Side-chain recognition between a nanobody and a LysR family regulator

The target was a LysR family transcriptional regulator from Pseudomonadota, possibly a single domain of it.

Target sequence: MDIVDELKAFVATARTGSFTAGAEQLGVSNRLTSKYVAELEARLGARLLQRTTRKVGLAPGGEDLLARAPAVLDG

Starting nanobody, numbered sequentially: QVQLVESGGALVQPGGSLRLSCAASGFTDNAYVMRWYRQAPGKEREWVAGMLYIVGFTSYEDSVKGRFTISRDDARNTVYLQMNSLKPEDTAVYYCNVDSDSDYWGQGTQVTVSS

The predicted pose of the binder on its target:
């Protein structure tokens, strides 16, 4: 699938702390947003997100990726 | 068309070091994932390390963390796997893989760790 779309889904979900809010930003379903992030995690062999009691947070790999990805997506 | 060429496989003693190369050609952008897999005799192929090329994000299987390092050389469009503190358990054919618009594989390079 398209790695750029998967990166966009990760960034939107990470920034908003929510699959629902991230999906709204992207203009796609909650299910598709979650699928994109899961596909990205599988490609990289790394957990990027983790759930807390209230929202979606970042695993350590996710913190590193979020620091890098926006510059590429904006370019 | 995408082409991948691995090199650098050799026979080394336990505790030794080796650097594998994966030279890639035929890509139109840098939005791809380069991965290293390995397959030991009689075992399933296993993921070793990965890099999301355009951002330089890297990840490693637990058994190689701290010993293996994936890196890139943009000028040569090449990804490296630096393998240190090699153990007999690292003996395998090592494959370069690229996941982009399709799934591309190299032919493999043999690494043998033995005294």
């Amino acid at each position: 699938m398209d790695i750029v779309d998967e990166l966009k889904a990760f960034v939107a979900t990470a920034r908003t702390g929510s699959f629902t809010a991230g999906a709204e930003q992207l203009g796609v379903s909650n299910r598709l947003t979650s699928k994109y992030v899961a596909e990205l995690e599988a490609r990289l062999g790394a957990r990027l997100l983790q759930r807390t009691t209230r929202k979606v947070g970042l695993a350590p790999g996710g913190e590193d990726l979020l620091a890098r990805a926006p510059a590429v997506l904006d370019g | 068309q995408v082409q991948l060429v691995e090199s650098g496989g050799a026979l080394v003693q336990p505790g030794g070091s080796l650097r594998l190369s994966c030279a890639a050609s035929g890509f139109t952008d840098n939005a791809y994932v380069m991965r290293w897999y390995r397959q030991a005799p009689g075992k399933e192929r296993e993921w070793v390390a990965g890099m999301l090329y355009i951002v330089g994000f890297t990840s490693y299987e637990d058994s190689v963390k701290g010993r293996f390092t994936i890196s890139r050389d943009d000028a040569r469009n090449t990804v490296y796997l630096q393998m240190n503190s090699l153990k007999p358990e690292d003996t395998a054919v090592y494959y370069c893989n690229v996941d982009s618009d399709s799934d591309y594989w190299g032919q493999g390079t043999q690494v043998t760790v033995s005294s």

Every structure and every effect on binding described here came from computation rather than experiment.

The first mutant carried A31F in CDR1, where the binder's Ala31 had only grazed target Ile3 and Val4. What the substitution did was boost predicted binding, and it became the running best. The new ring lay against target Val4, Leu7 and Val72, probably covering a hydrophobic patch beyond the reach of a methyl group.

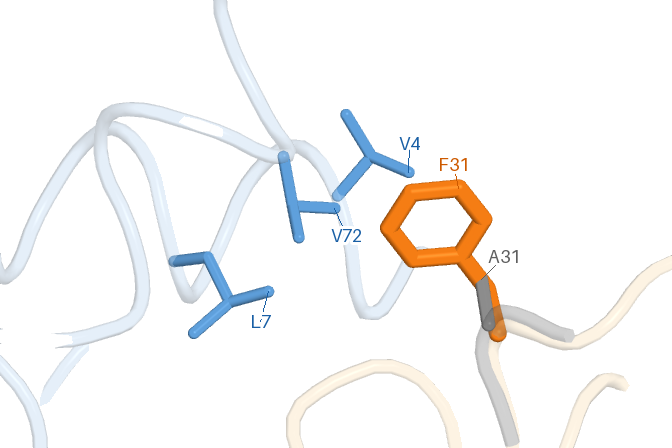
A31F beside target Val4, Leu7 and Val72, with the old side chain gray, the new one orange and target residues blue. Here and below, any dashes link polar atoms that lie close in one sampled model; the text counts only contacts that most of the models share.

In CDR2, S59K replaced a serine that hydrogen-bonded to the backbone of target Leu44. This mutant was predicted to bind less strongly and was set aside. Lysine rested on target Ala46, but the hydrogen bond was gone, as was the contact of binder Trp47 with target Gly45. A short hydroxyl side chain seemed to fit this helix end better.

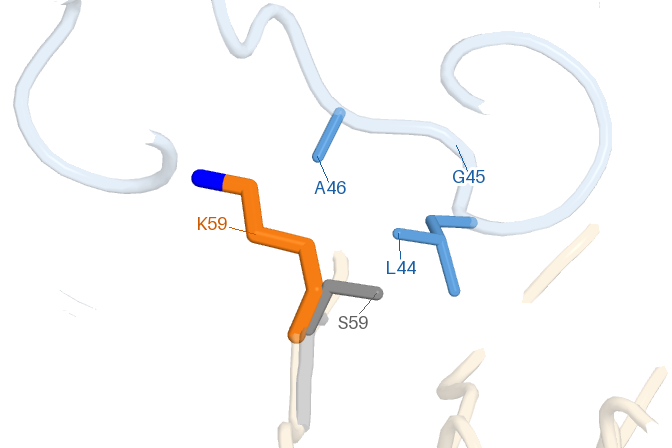
S59K with target Leu44, Gly45 and Ala46.

I54A shortened a CDR2 residue that lay against target Val72. With it, the modelled association seemed to improve, and the substitution was kept. Alanine hardly reached Val72, so the contacts did not explain the gain.

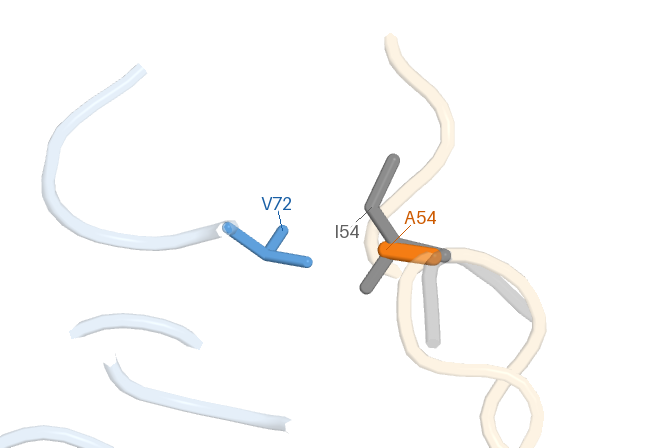
I54A with target Val72.

The next mutant combined R35K, A54S, F57M and S100K. Binder Arg35 had hydrogen-bonded to the backbone of target Arg43, while Ala54 and Ser100 brushed Val72 and Arg43, respectively. Binder Phe57 had occupied a site formed by target Leu44, Ala46, Leu48, Gly61, Asp64 and Leu65. The predicted interaction was essentially unaffected, and the running best stood. Lys35 kept the hydrogen bond, Lys100 added a backbone one to Arg43, and Met57 retained much of the packing. Flexible, nonpolar methionine may have been a passable replacement for the ring, although gains elsewhere could have masked a loss.

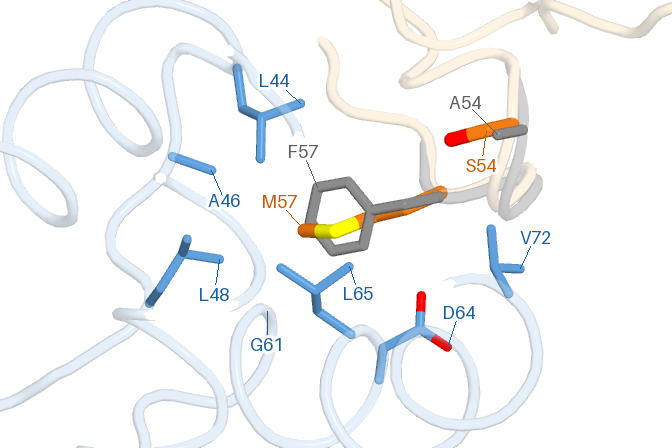
F57M and A54S with target residues including Leu44, Leu48, Leu65 and Val72.

F31L, L52Q, F57Y and D99S altered the binder's two interface phenylalanines, the CDR2 leucine that touched target Leu7, and the CDR3 aspartate that formed a salt bridge with target Arg43. Relative to the running best, computed binding deteriorated sharply. No reliable binding arrangement emerged. Adding polarity at hydrophobic contacts while removing a charge pair was a plausible cause, but no single substitution could be blamed.

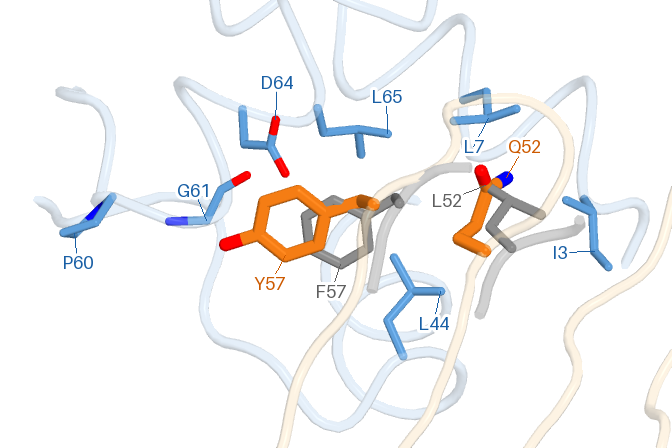
F57Y and L52Q laid onto the earlier design's pose, near target Leu7, Leu44, Gly61 and Leu65.

F57I alone exchanged the ring lying between target Leu44 and Leu65 for a branched aliphatic group. Its effect was to reduce predicted binding, so phenylalanine stayed. Isoleucine touched target Asp64, Leu65 and Arg68 but not Leu44, Ala46, Leu48 or Gly61, and binder Val33 also lost Leu44. Despite new contacts from binder Val55 and Gly56, the shorter side chain apparently left the site underfilled.

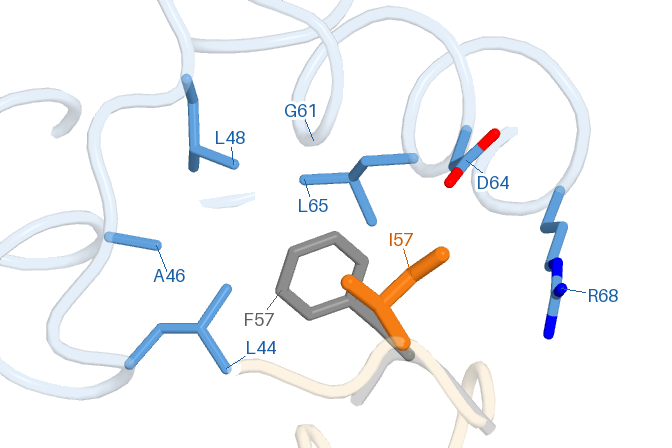
F57I with target residues including Leu44, Leu48, Asp64, Leu65 and Arg68.

L52D, A54M, V55L and D99S came together. Binder Leu52 had touched target Leu7, Ala54 had skimmed Val72, Val55 had lain on Arg68, Ala69 and Val72, and Asp99 had paired with Arg43. The mutant was expected to bind far less strongly and was dropped. It could not be placed on the target with confidence. A carboxylate facing Leu7, crowding along the target helix and the missing salt bridge could each have contributed.

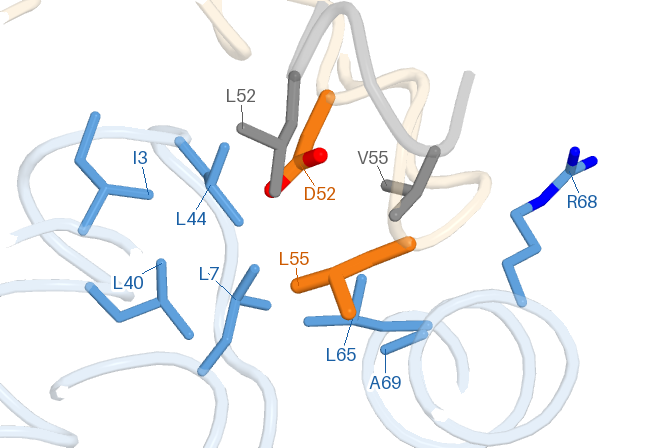
V55L and L52D laid onto the earlier design's pose, near target Leu7, Leu65, Arg68 and Ala69.

Another mutant joined G56S, F57Y, S59F and D99N. Binder Gly56 had lightly touched target Arg68, Phe57 had filled its site, Ser59 had bonded to the Leu44 backbone, and Asp99 had paired with Arg43. With these substitutions, the modelled association seemed to deteriorate greatly, and none was kept. Tyr57 hydrogen-bonded to the backbone of target Gly61 but lost Ala46 and Leu48. Phe59 merely rested on Leu44, Asn99 reduced the salt bridge to a hydrogen bond, and binder Trp47 left target Gly45. The new bond apparently could not offset the combined losses.

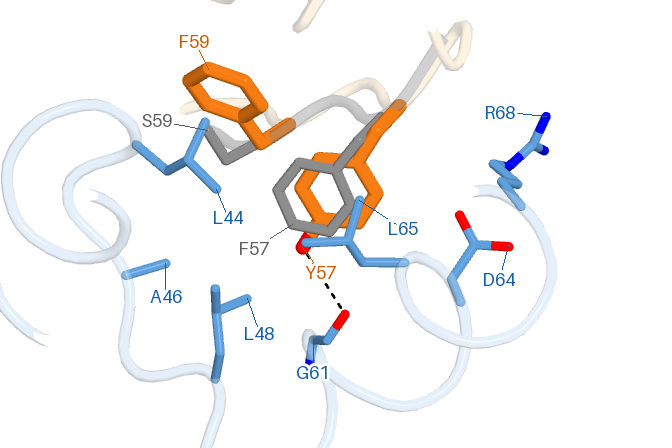
F57Y and S59F with target residues including Leu44, Ala46, Leu48 and Gly61.

F57Q put an amide in place of the binder ring that contacted target Leu44, Leu48 and Leu65. The predicted interaction suffered, and the running best remained. The nanobody adopted a different pose, with Gln57 only grazing target Thr53. This suggested that nonpolar packing here helped set the binder's orientation.

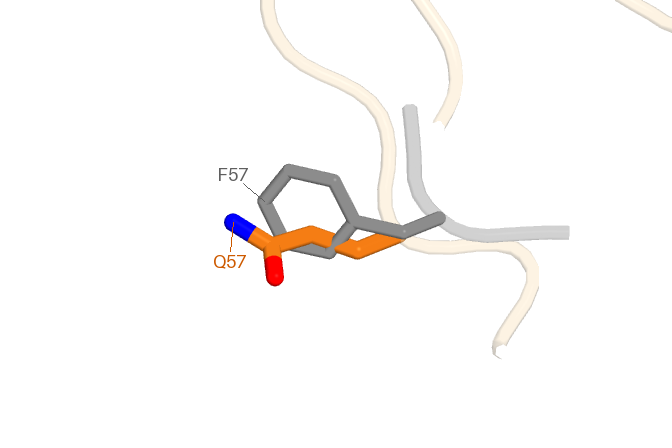
F57Q, with the old binder laid onto the new pose and no target residue close enough to draw.

D103E lengthened a CDR3 side chain that had no steady contact with the target. Relative to the running best, computed binding improved, and the substitution was carried forward. Glutamate made no steady contact either, leaving the gain unexplained.

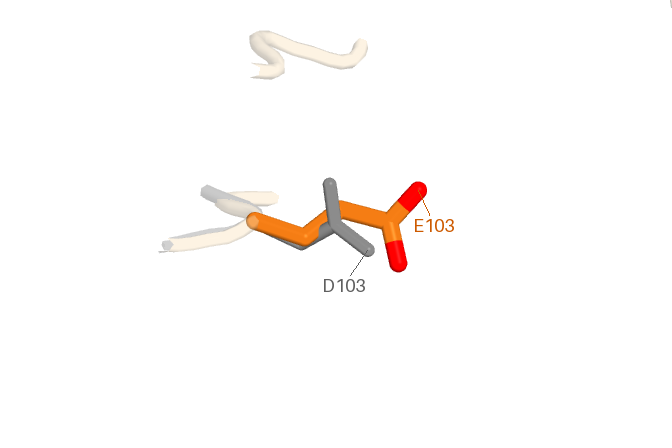
D103E, with no target residue close enough to draw.

F31L was then made alone, removing a binder ring that at this stage lay on target Val4 and Val72. What it did was weaken predicted binding, and Phe31 was retained. Leucine held Val72 but lost Val4. Together with the original alanine, it suggested that spanning these separate target helices took a broad side chain as well as a hydrophobic one.

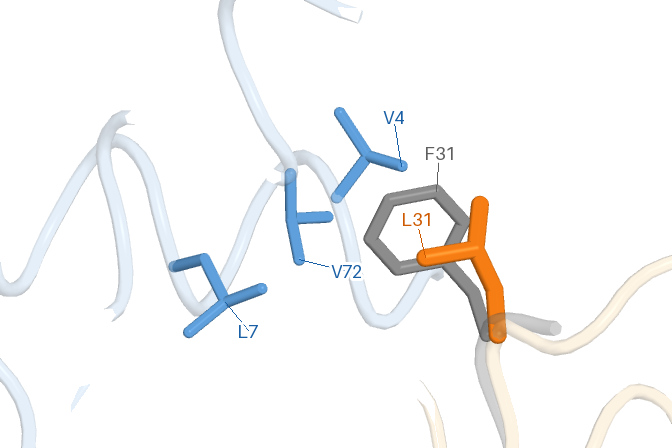
F31L with target Val4, Leu7 and Val72.

D29S removed a charge from a CDR1 position without a lasting target contact. The mutant was predicted to bind about as strongly and was not adopted. Serine likewise stayed clear of the target, consistent with a position outside the interface.

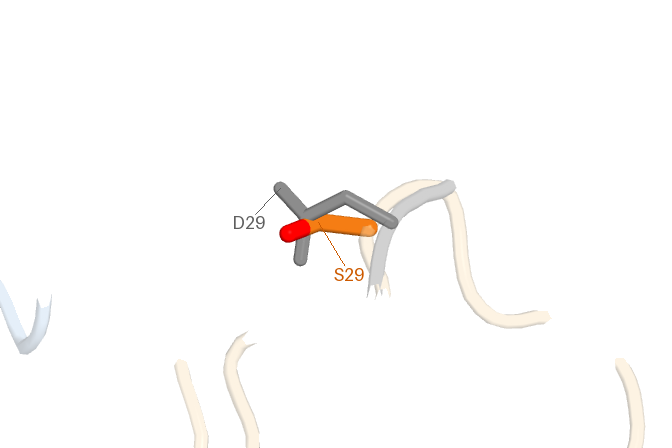
D29S, with no target residue close enough to draw.

F31L was next combined with V33I, L52T and F57D. Binder Phe31 had touched target Val4 and Val72, Val33 had touched Arg43 and Leu44, Leu52 had met Leu7, and Phe57 had occupied the site beside Leu65. With this set, the modelled association seemed to worsen drastically, and the mutant was discarded. No dependable pose was found. Several hydrophobic contacts had been disturbed at once, and Asp57 would have brought a negative charge among the target's leucines and near its Asp64.

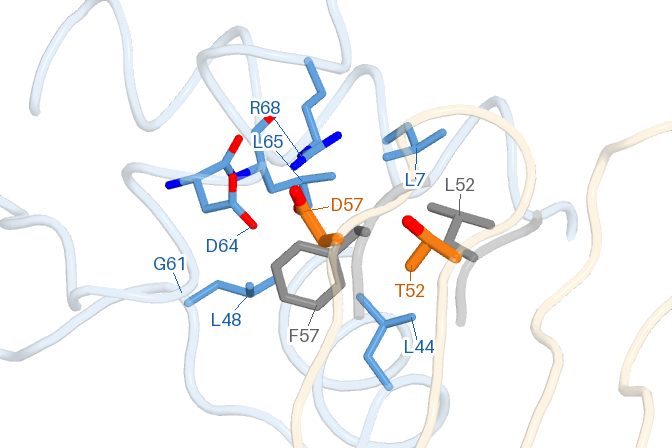
F57D and L52T laid onto the earlier design's pose, near target Leu7, Leu44, Asp64 and Leu65.

V33L, A54L, F57W and S100M each enlarged a binder side chain. Val33 had rested on target Arg43 and Leu44, Phe57 had filled the neighboring site, Ala54 had brushed Val72, and Ser100 had brushed Ile3 and Arg43. The predicted interaction suffered severely, leaving the running best in place. Trp57 hydrogen-bonded to the backbone of target Gly61 but lost Leu48. Binder Phe31 and Leu52 gained contacts with target Leu73 and Ile3, respectively, yet Ser59 lost its bond to Leu44 and Trp47 its contact with Gly45. The combined bulk may have shifted the binder away from that target loop.

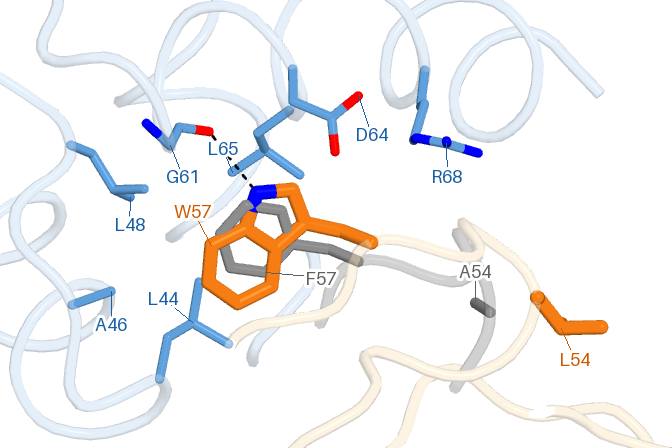
F57W and A54L with target residues including Leu44, Leu48, Gly61 and Leu65.

M34L, Y53I, S100G and S102R touched all three CDRs. Of the original binder residues, only Ser100 had approached the target consistently, skimming Ile3 and Arg43. Computed binding improved, and this mutant became the running best. Gly100 kept the same faint contacts and the others made no steady ones. An effect on loop shape was possible, but the contacts offered no explanation and no substitution could be singled out.

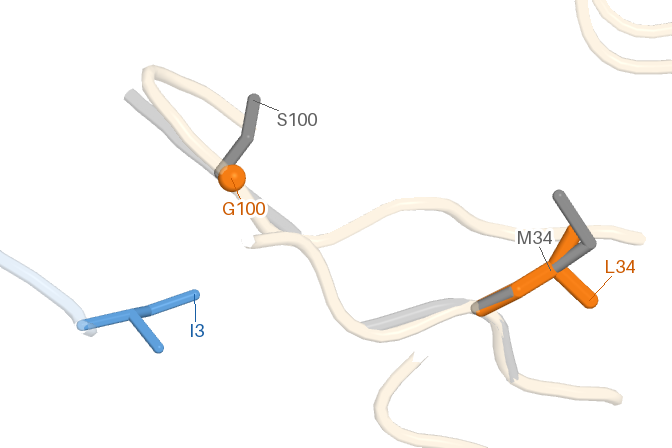
S100G and M34L with target Ile3.

R35Q, L52D, S59I and G100V were introduced together. Binder Arg35 and Ser59 had hydrogen-bonded to the backbone of target Arg43 and Leu44, respectively, Leu52 had touched Leu7, and Gly100 had grazed Ile3 and Arg43. Their joint effect was to reduce predicted binding greatly, and they were not kept. The complex could not be modelled with confidence. Isoleucine could not replace the serine's hydrogen bond, and aspartate was probably a poor partner for Leu7, although neither was tested alone.

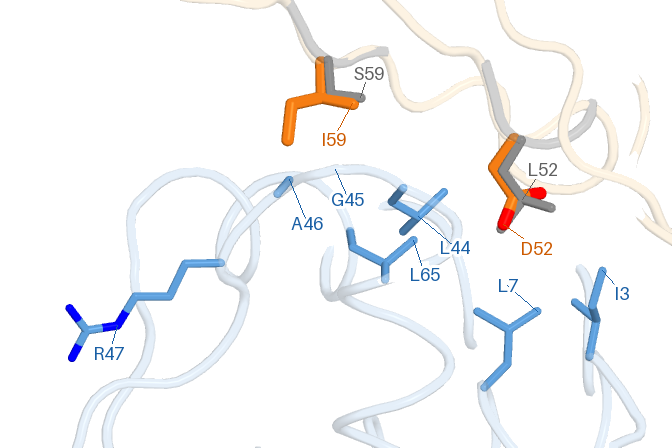
S59I and L52D laid onto the earlier design's pose, near target Leu7, Leu44, Gly45 and Ala46.

The best design overall carried A31F, M34L, Y53I, I54A, S100G, S102R and D103E. It had a confidently modelled interface and was predicted to bind far better than the starting nanobody.

Final sequence: QVQLVESGGALVQPGGSLRLSCAASGFTDNFYVLRWYRQAPGKEREWVAGMLIAVGFTSYEDSVKGRFTISRDDARNTVYLQMNSLKPEDTAVYYCNVDGDREYWGQGTQVTVSS

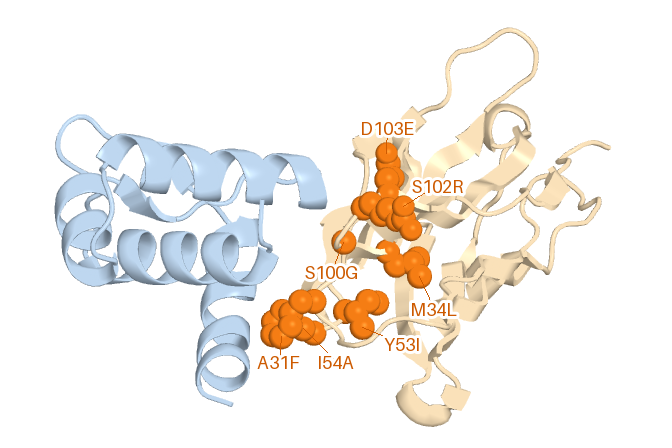
The whole final complex, with the target pale blue, the binder pale orange and side chains that differ from the start as orange spheres.

The predictions favored a binder with phenylalanine at position 31, spanning target Val4, Leu7 and Val72, and another at 57, filling the site around Leu44, Leu48 and Leu65. Binder Val33, Leu52 and Val55 completed the hydrophobic surface, while position 54 did well with a small residue. The favored polar contacts were Ser59 and Arg35 to the backbone of target Leu44 and Arg43, and Asp99 to the charge of Arg43, with framework Trp47 resting on target Gly45.

Single substitutions argued against smaller aliphatic residues at binder position 31, isoleucine or glutamine at 57, and lysine at 59. The predictions also disfavored polar residues at 52, loss of the charge at 99, and rings larger than phenylalanine at 57, although that evidence came only from combined substitutions.